Nanobody design against a ChrR-like cupin domain protein

Target, a ChrR-like cupin domain-containing protein from Pseudomonadota: MTVYQFDESNIRWHTIEGFDHLSYFIYEVDEINKGVDLLFKFSANQKIALHRHKANYRTLVVQGELRIYRPNGELKEIRPVGSYVATDAGGEPHTEGGGDQDVVVFFSNRNVADVIYEILDDDLQPIATFGLPEFKALLKAQST

Starting binder, a 112-residue nanobody (VHH): EVQLVESGGGLVQAGGSLRLSCVASGIILEGRIVAWYRQPPGNERDWVATIYLERRIYADSVKGRFTVSRDNAKNTLYLQMNSLEPEDTATYYCWDMKTDIWGQGTLVTVSS

A model of the two together, with the target as the first chain:
């Protein structure tokens, strides 16, 4: 039986100080068409910072399984490898992470007006934001 | 052995100003997500302001009156509070997101 494994050998993973359990690799920041395409890797059995999506986005799980949780920590959804989901901006806050192994997910953020992600504290206050300028800076740092 | 130590609190009349400091040791503040929170007497802790790289964001209740900043040479986070109101009375804390470490707090009392 052939075991599927996403080949990460040509992916140079990067991290963001303060954001545990998350690595990224940005493919494109499109300032003209207002989009960001990237991979996220989320750690096995962990949860990243609580957040809300402020832009339309698509996800494709390329390795492992994506576990999505409500703000109170309850498991909401599991997306196995190969899952493609289209989501509009303005959904409920959530967090996510890997299953028994790290998960790799392709994210395509589209129709970005200003903010792509709001990072939230436990009281749902937006304590940090990421939009096109932030991803442009991350992409520039990545190319070194 | 990461420590955050707030200072600069005190009694001030409404309309006045104070500058709070948060000195960090065991971590370098540059490049981190660091925030100010406050806890009014008898109430829960509320977010006030965050600094991350060149971005500064604020709770609606303090926009235009408070300014967060960082002095990397001194490894210190500041909160400049202007046009203070009695509702700003609280213990103010600094917080580092990565370590989830809080300072011990500094009390600000705004008298009417």
């Amino acid at each position: 039986m052939t075991v599927y494994q996403f080949d990460e050998s040509n992916i140079r993973w990067h991290t963001i100080e303060g954001f545990d359990h998350l690595s990224y690799f940005i493919y494109e920041v499109d300032e003209i068409n207002k989009g960001v395409d990237l991979l996220f890797k989320f750690s096995a059995n962990q949860k990243i910072a609580l957040h809300r999506h402020k832009a339309n986005y698509r996800t494709l799980v390329v390795q492992g399984e994506l576990r999505i949780y409500r703000p109170n920590g309850e498991l909401k959804e599991i997306r196995p490898v190969g899952s493609y989901v289209a989501t509009d901006a303005g959904g409920e806050p959530h967090t996510e992470g890997g299953g028994d192994q790290d998960v790799v997910v392709f994210f395509s953020n589209r129709n970005v007006a200003d903010v792509i992600y709001e990072i939230l504290d436990d009281d749902l206050q937006p304590i940090a934001t990421f939009g096109l300028p932030e991803f442009k800076a991350l992409l520039k740092a990545q190319s070194t | 052995e990461v420590q955050l130590v707030e200072s600069g609190g005190g009694l001030v009349q409404a309309g006045g100003s104070l500058r709070l400091s948060c000195v960090a040791s065991g971590i370098i503040l540059e490049g981190r997500i660091v925030a100010w929170y406050r806890q009014p007497p008898g109430n829960e802790r509320d977010w006030v302001a965050t600094i991350y790289l060149e971005r500064r964001i604020y709770a609606d209740s303090v926009k235009g009156r408070f300014t967060v900043s960082r002095d990397n040479a001194k490894n210190t986070l500041y909160l400049q509070m202007n046009s203070l109101e009695p509702e700003d009375t609280a213990t103010y804390y600094c917080w580092d997101m990565k370590t989830d470490i809080w300072g011990q707090g500094t009390l600000v009392t705004v008298s009417s």

The site spans a target loop around E17, G18 and F19, a second loop from D121 to P126, the strand running through I127 to F130, and a helix carrying E134. The starting binder meets the first loop with CDR1 and CDR3, the second with framework residues, and the strand and helix mainly with CDR2. Residues are numbered sequentially along each chain, not by an antibody scheme.

All structures and binding changes here are computed predictions, not observations. Each step edits the reference, meaning the best design so far, and is compared with it.

Step 1. T50Y changes a CDR2 threonine that lies against target I127 and hydrogen bonds to its backbone. The binder bearing T50Y is predicted to underperform the reference, and the edit is dropped. The variant cannot be placed reliably on the target. A tyrosine is probably too large to fit so close to the strand, and its hydroxyl would be too far out to replace the threonine's.

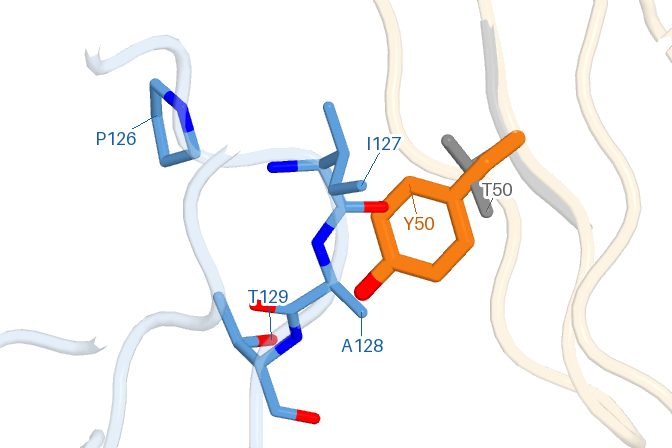
T50Y laid onto the earlier pose near target I127 and A128, with the old side chain gray, the new one orange and target residues blue. The close-ups each come from a single predicted structure, whose polar contacts are dashed; the discussion ignores those that don't recur across predictions.

Step 2. M97L replaces a CDR3 methionine that rests against target F19. This binder is expected to stick to the target less well than the reference, so M97 stays. Its pose is uncertain. Leucine is also hydrophobic, but it is shorter and branched, and may lack the reach to settle against the ring.

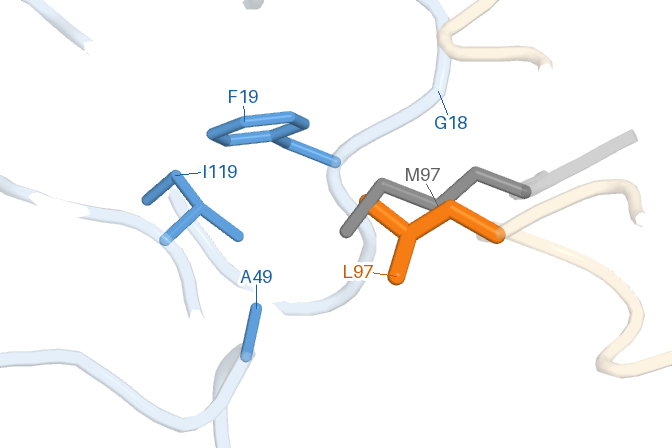
M97L near target G18, F19 and I119.

Step 3. M97R edits the same methionine, the neighbor of target F19. The predicted effect on binding is favorable, and the variant becomes the reference. R97 keeps the F19 contact and adds a hydrogen bond to the backbone of target G18. Elsewhere, binder I33 now touches target A128, and binder K98 forms a salt bridge with target E17. Arginine seems to suit this loop because its long stem can lie along the ring while its polar tip reaches the backbone.

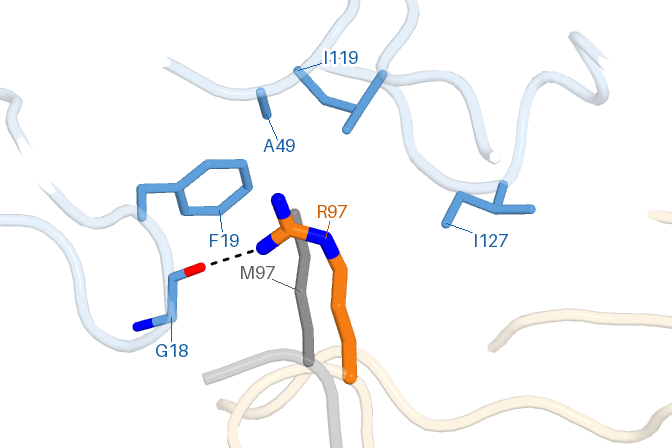
M97R near target G18, F19 and I127.

Step 4. R97S removes the arginine that touches target F19 and bonds to the G18 backbone. With this edit, the modelled association should weaken sharply, so R97 is kept. No dependable pose emerges. Serine can donate a hydrogen bond but is probably too short for either job, which fits the idea that this position needs length.

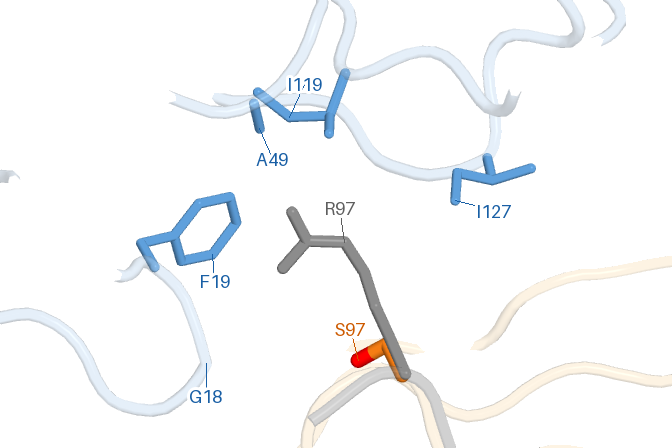
R97S laid onto the earlier pose near target G18 and F19.

Step 5. R55D reverses the charge of a CDR2 arginine that forms salt bridges with target D114 and E134 and hydrogen bonds to T129. After the edit, the binder shows a large loss in predicted affinity, and R55 stays. The variant has no well-defined placement. An aspartate here would give up the salt bridges and face acidic neighbors, so repulsion likely adds to the loss.

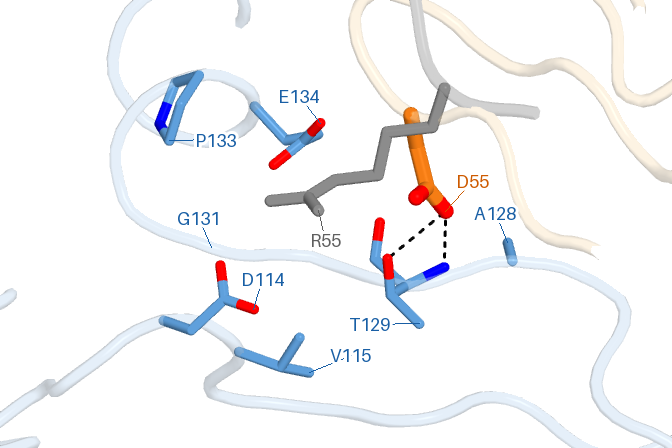
R55D near target D114, T129 and E134.

Step 6. Y52W enlarges a CDR2 aromatic residue that sits against target F130. The binder bearing Y52W is predicted to outperform the reference and takes its place. W52 keeps F130 and also reaches target F19 and T129. The indole may cover this largely nonpolar patch better, though losing the tyrosine hydroxyl could matter as much as gaining size.

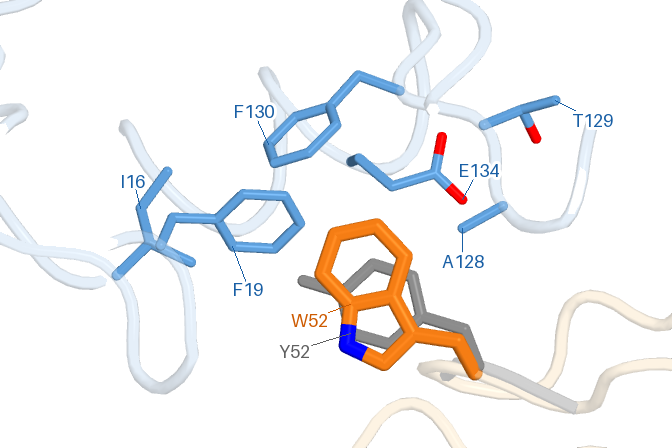
Y52W near target F19, T129 and F130.

Step 7. L53N swaps a CDR2 leucine that leans on target E134 for a polar residue. The variant is expected to hold the target more weakly than the reference and is set aside. N53 makes no consistent contact with the target. The leucine probably lies along the nonpolar stem of the glutamate, a role that a small amide fills poorly.

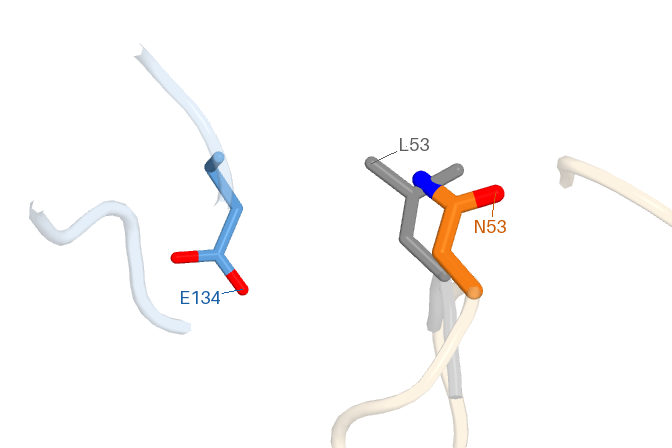
L53N near target E134.

Step 8. R55N puts a neutral amide in place of the arginine that pairs with target D114 and E134 and bonds to T129. The computed effect on binding is strongly detrimental, so the reference stands. N55 hydrogen bonds to both the side chain and backbone of T129 and still touches E134, but the salt bridges are gone, and binder W47 loses its contact with target Q125. Hydrogen bonds to the strand apparently cannot make up for the missing charge and reach.

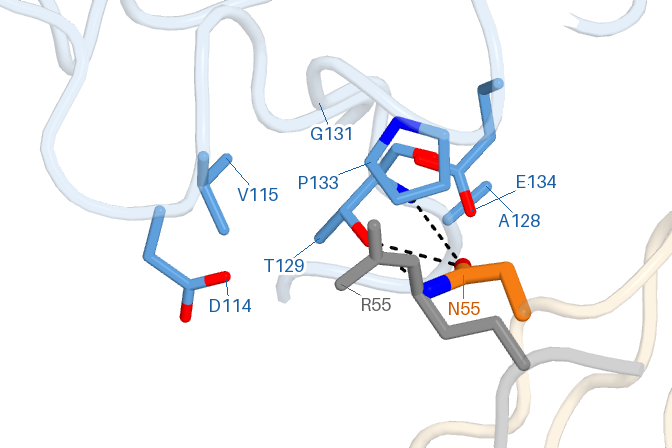
R55N near target D114, T129 and E134.

Step 9. R55T exchanges that arginine, with its links to target D114, T129 and E134, for a short hydroxyl side chain. The predicted hold on the target weakens greatly, and the edit is discarded. The model does not settle on a pose. Threonine brings no negative charge, so, as with asparagine, losing the arginine seems costly even without repulsion.

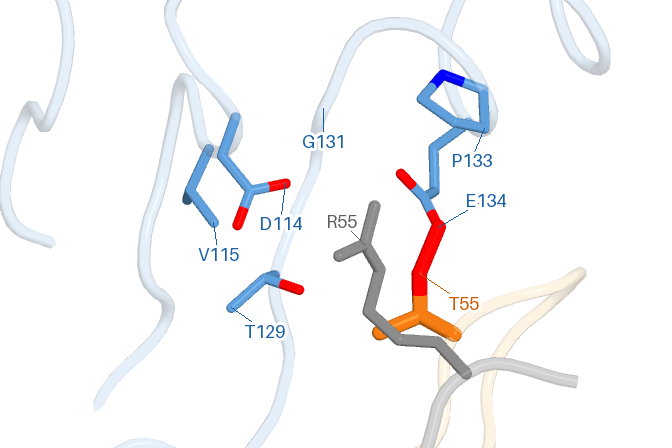
R55T near target D114, V115, T129 and E134.

Step 10. I33R changes a CDR1 isoleucine that touches target F19 and A128. After the edit, predicted affinity falls far below that of the reference, and I33 stays. The bound arrangement is uncertain. Both partners of the isoleucine are nonpolar, so an arginine would likely crowd the space and bury a charge, even with target E17 nearby.

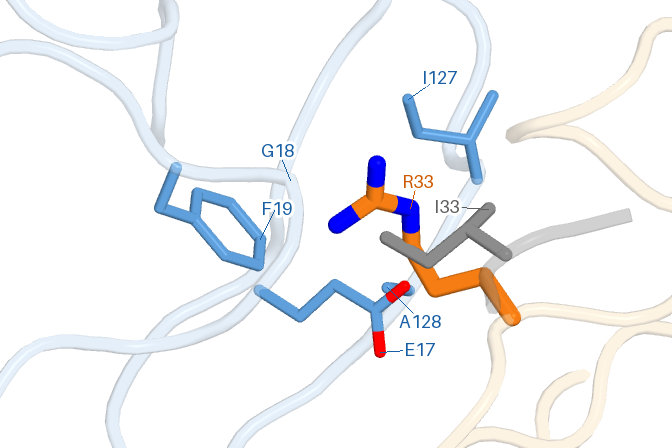
I33R near target E17, F19 and A128.

Step 11. W52K replaces the tryptophan lying against target F19, T129 and F130. The binder bearing W52K is predicted to underperform the reference by a wide margin and is dropped. It cannot be positioned with any certainty. Lysine offers no flat ring to the target's phenylalanines, and being near E134 does not appear to compensate.

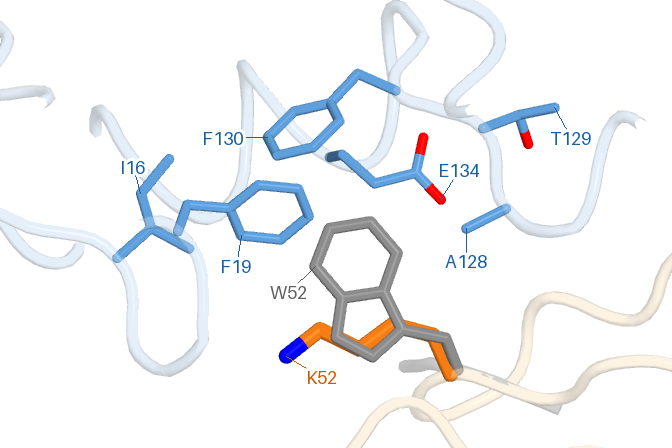
W52K laid onto the earlier pose near target F19, F130 and E134.

Step 12. K98A trims a CDR3 lysine that touches target E17 and G18 and forms a salt bridge with E17. This binder is expected to stick better than the reference, and the edit is carried forward. A98 retains only a simple contact with E17, so the contacts do not explain the gain. One possibility is that the salt bridge barely repays the cost of ordering and desolvating a lysine, especially as binder R32 also pairs with E17.

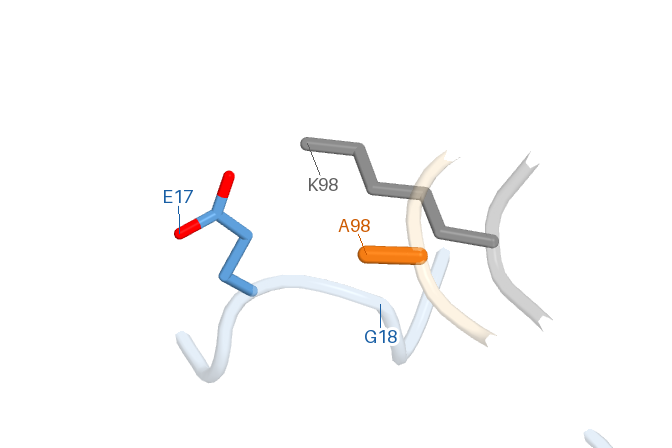
K98A near target E17 and G18.

Step 13. T99S removes a methyl group from a CDR3 threonine that has no lasting contact with the target. The predicted effect on binding is about neutral, and the reference keeps T99. S99 also stays clear of the target, as might be expected of a conservative change outside the interface.

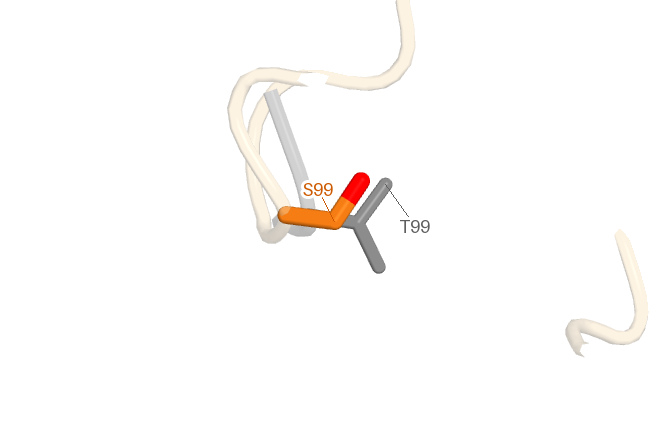
T99S, with no target residue close enough to be drawn.

Step 14. R55Y places an aromatic ring where arginine engages target D114, T129 and E134. In the model, the association should weaken severely, so R55 remains. No trustworthy pose results. Tyrosine has length and a hydrogen-bonding tip but no positive charge, which suggests that size alone cannot satisfy this acidic spot.

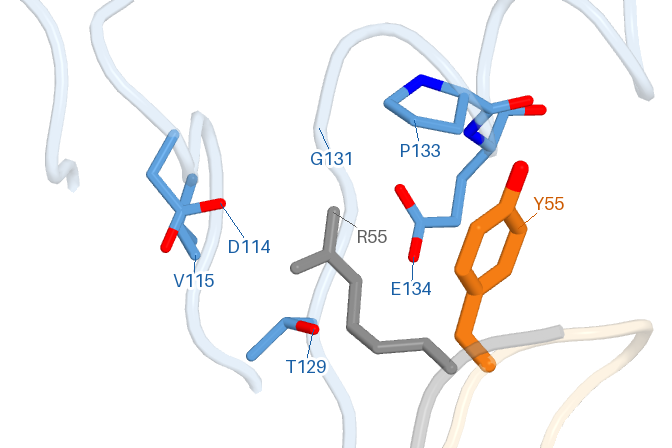
R55Y near target D114, T129 and E134.

Step 15. W52F shrinks the tryptophan, which in the current reference touches target T129, F130 and E134. After the edit, the binder shows a gain in predicted affinity and becomes the reference. F52 keeps F130 and E134. Binder R55 lies less closely against E134, and binder E44 sits near the like-charged target D123. These contacts offer no clear reason for the gain. Taken with the tyrosine, tryptophan and lysine results, it suggests that a wholly nonpolar ring matters more than a large one.

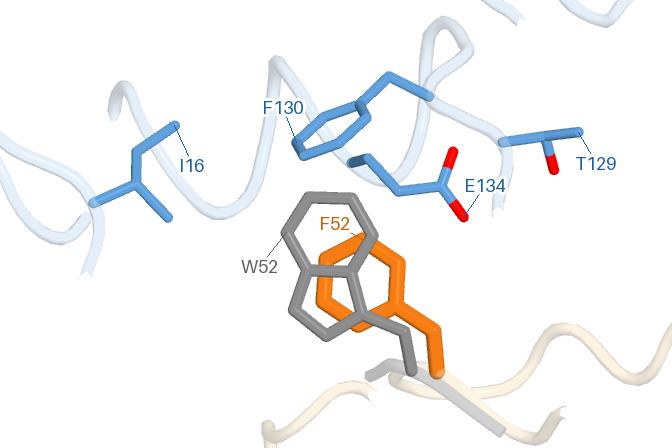
W52F near target T129, F130 and E134.

Step 16. I33L+L53M changes the isoleucine against target F19 and A128 together with the leucine against target E134. The binder bearing both is predicted to outperform the reference, and both are carried forward. L33 keeps the same partners, while M53 retains E134 and extends to target L138. Binder F52 trades E134 for F19, and binder R97 now also rests against G18. Longer nonpolar reach along the helix and a better fit around F19 are both plausible causes, but neither edit is tested alone, so neither can take the credit.

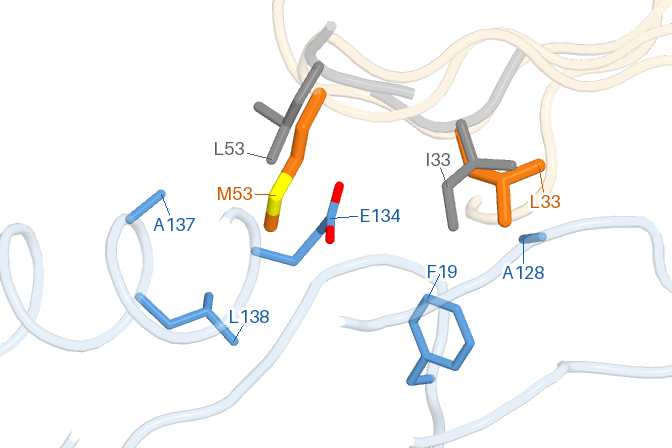
I33L+L53M near target F19, A128, E134 and L138.

Step 17. R32Y+R55V removes the CDR1 arginine paired with target E17 and the CDR2 arginine linked to target D114, T129 and E134. The variant is expected to stick far worse than the reference and is not kept. It adopts a different pose, in which Y32 has no stable partner and V55 lies against target F19 and F130. Losing the salt bridges may let the binder shift. The other edits at position 55 suggest that R55V could suffice for the loss, so the cost of R32Y is unknown.

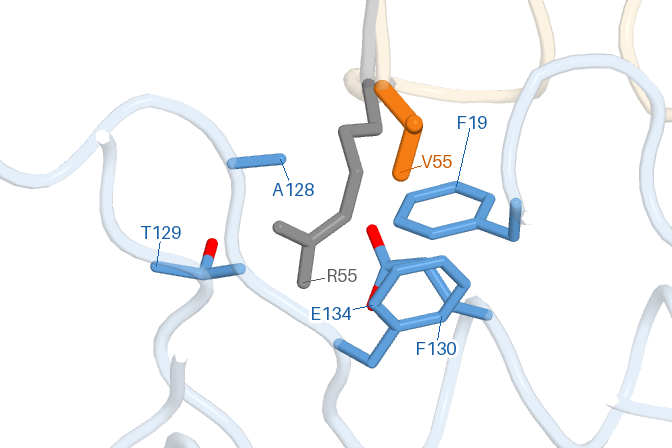
R55V near target F19, F130 and E134, with the old binder laid onto the new pose.

Step 18. R32N+W95G replaces the arginine paired with target E17 and a CDR3 tryptophan that lies against target I127. The computed effect on binding is heavily detrimental, and the reference is unchanged. The variant's position on the target is unresolved. Asparagine cannot form the salt bridge, and glycine would leave a gap beside I127 and might loosen CDR3, but the two effects cannot be separated.

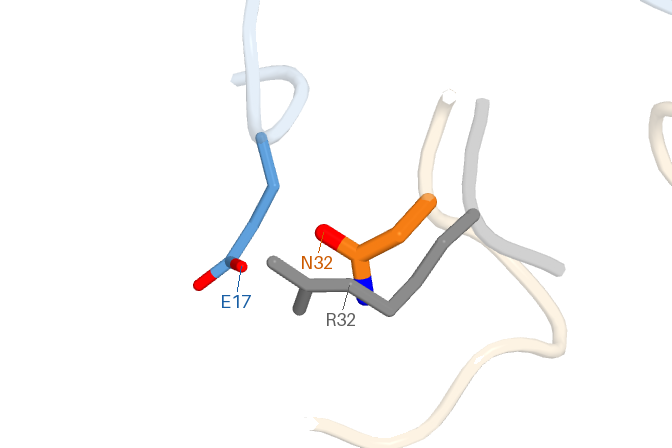
R32N laid onto the earlier pose near target E17.

The best design overall comes from step 16 and differs from the start by I33L+Y52F+L53M+M97R+K98A. It is predicted to bind far better than the starting nanobody, and its interface is modelled with confidence.

Final binder: EVQLVESGGGLVQAGGSLRLSCVASGIILEGRLVAWYRQPPGNERDWVATIFMERRIYADSVKGRFTVSRDNAKNTLYLQMNSLEPEDTATYYCWDRATDIWGQGTLVTVSS

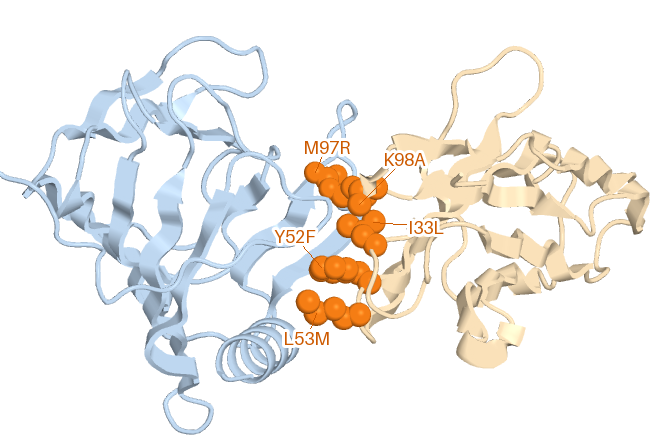
The final complex, with the target pale blue, the binder pale orange and the side chains that differ from the start as orange spheres.

For this target, the predictions favor a nonpolar center with arginines at its edges. The clearest requirement is binder R55, which bridges target D114 and E134 and bonds to T129. Every replacement tried, whether acidic, polar, aromatic or (in a paired edit) aliphatic, brings a large predicted loss. At binder position 97, arginine does best, resting on target F19 and bonding to the G18 backbone. Binder R32 pairs with target E17, though its contribution is never isolated.

In the center, target F19, A128 and F130 are best served by an aliphatic residue at binder position 33 and an aromatic at 52, where phenylalanine leads. Position 53 favors a hydrophobic side chain along the target helix. Target I127 is surrounded by binder W47, T50, I57 and W95, with the small T50 also bonding to its backbone, while framework Y37 hydrogen bonds to target D121. Of these binder residues, only T50 is tested alone.

The predictions argue against positive charge at binder positions 33 and 52, a bulky ring at 50, a small polar residue at 53, shorter side chains at 97 and any loss of R55. Salt bridges are not all worth keeping, since alanine is favored over lysine at position 98 even beside an acidic target loop.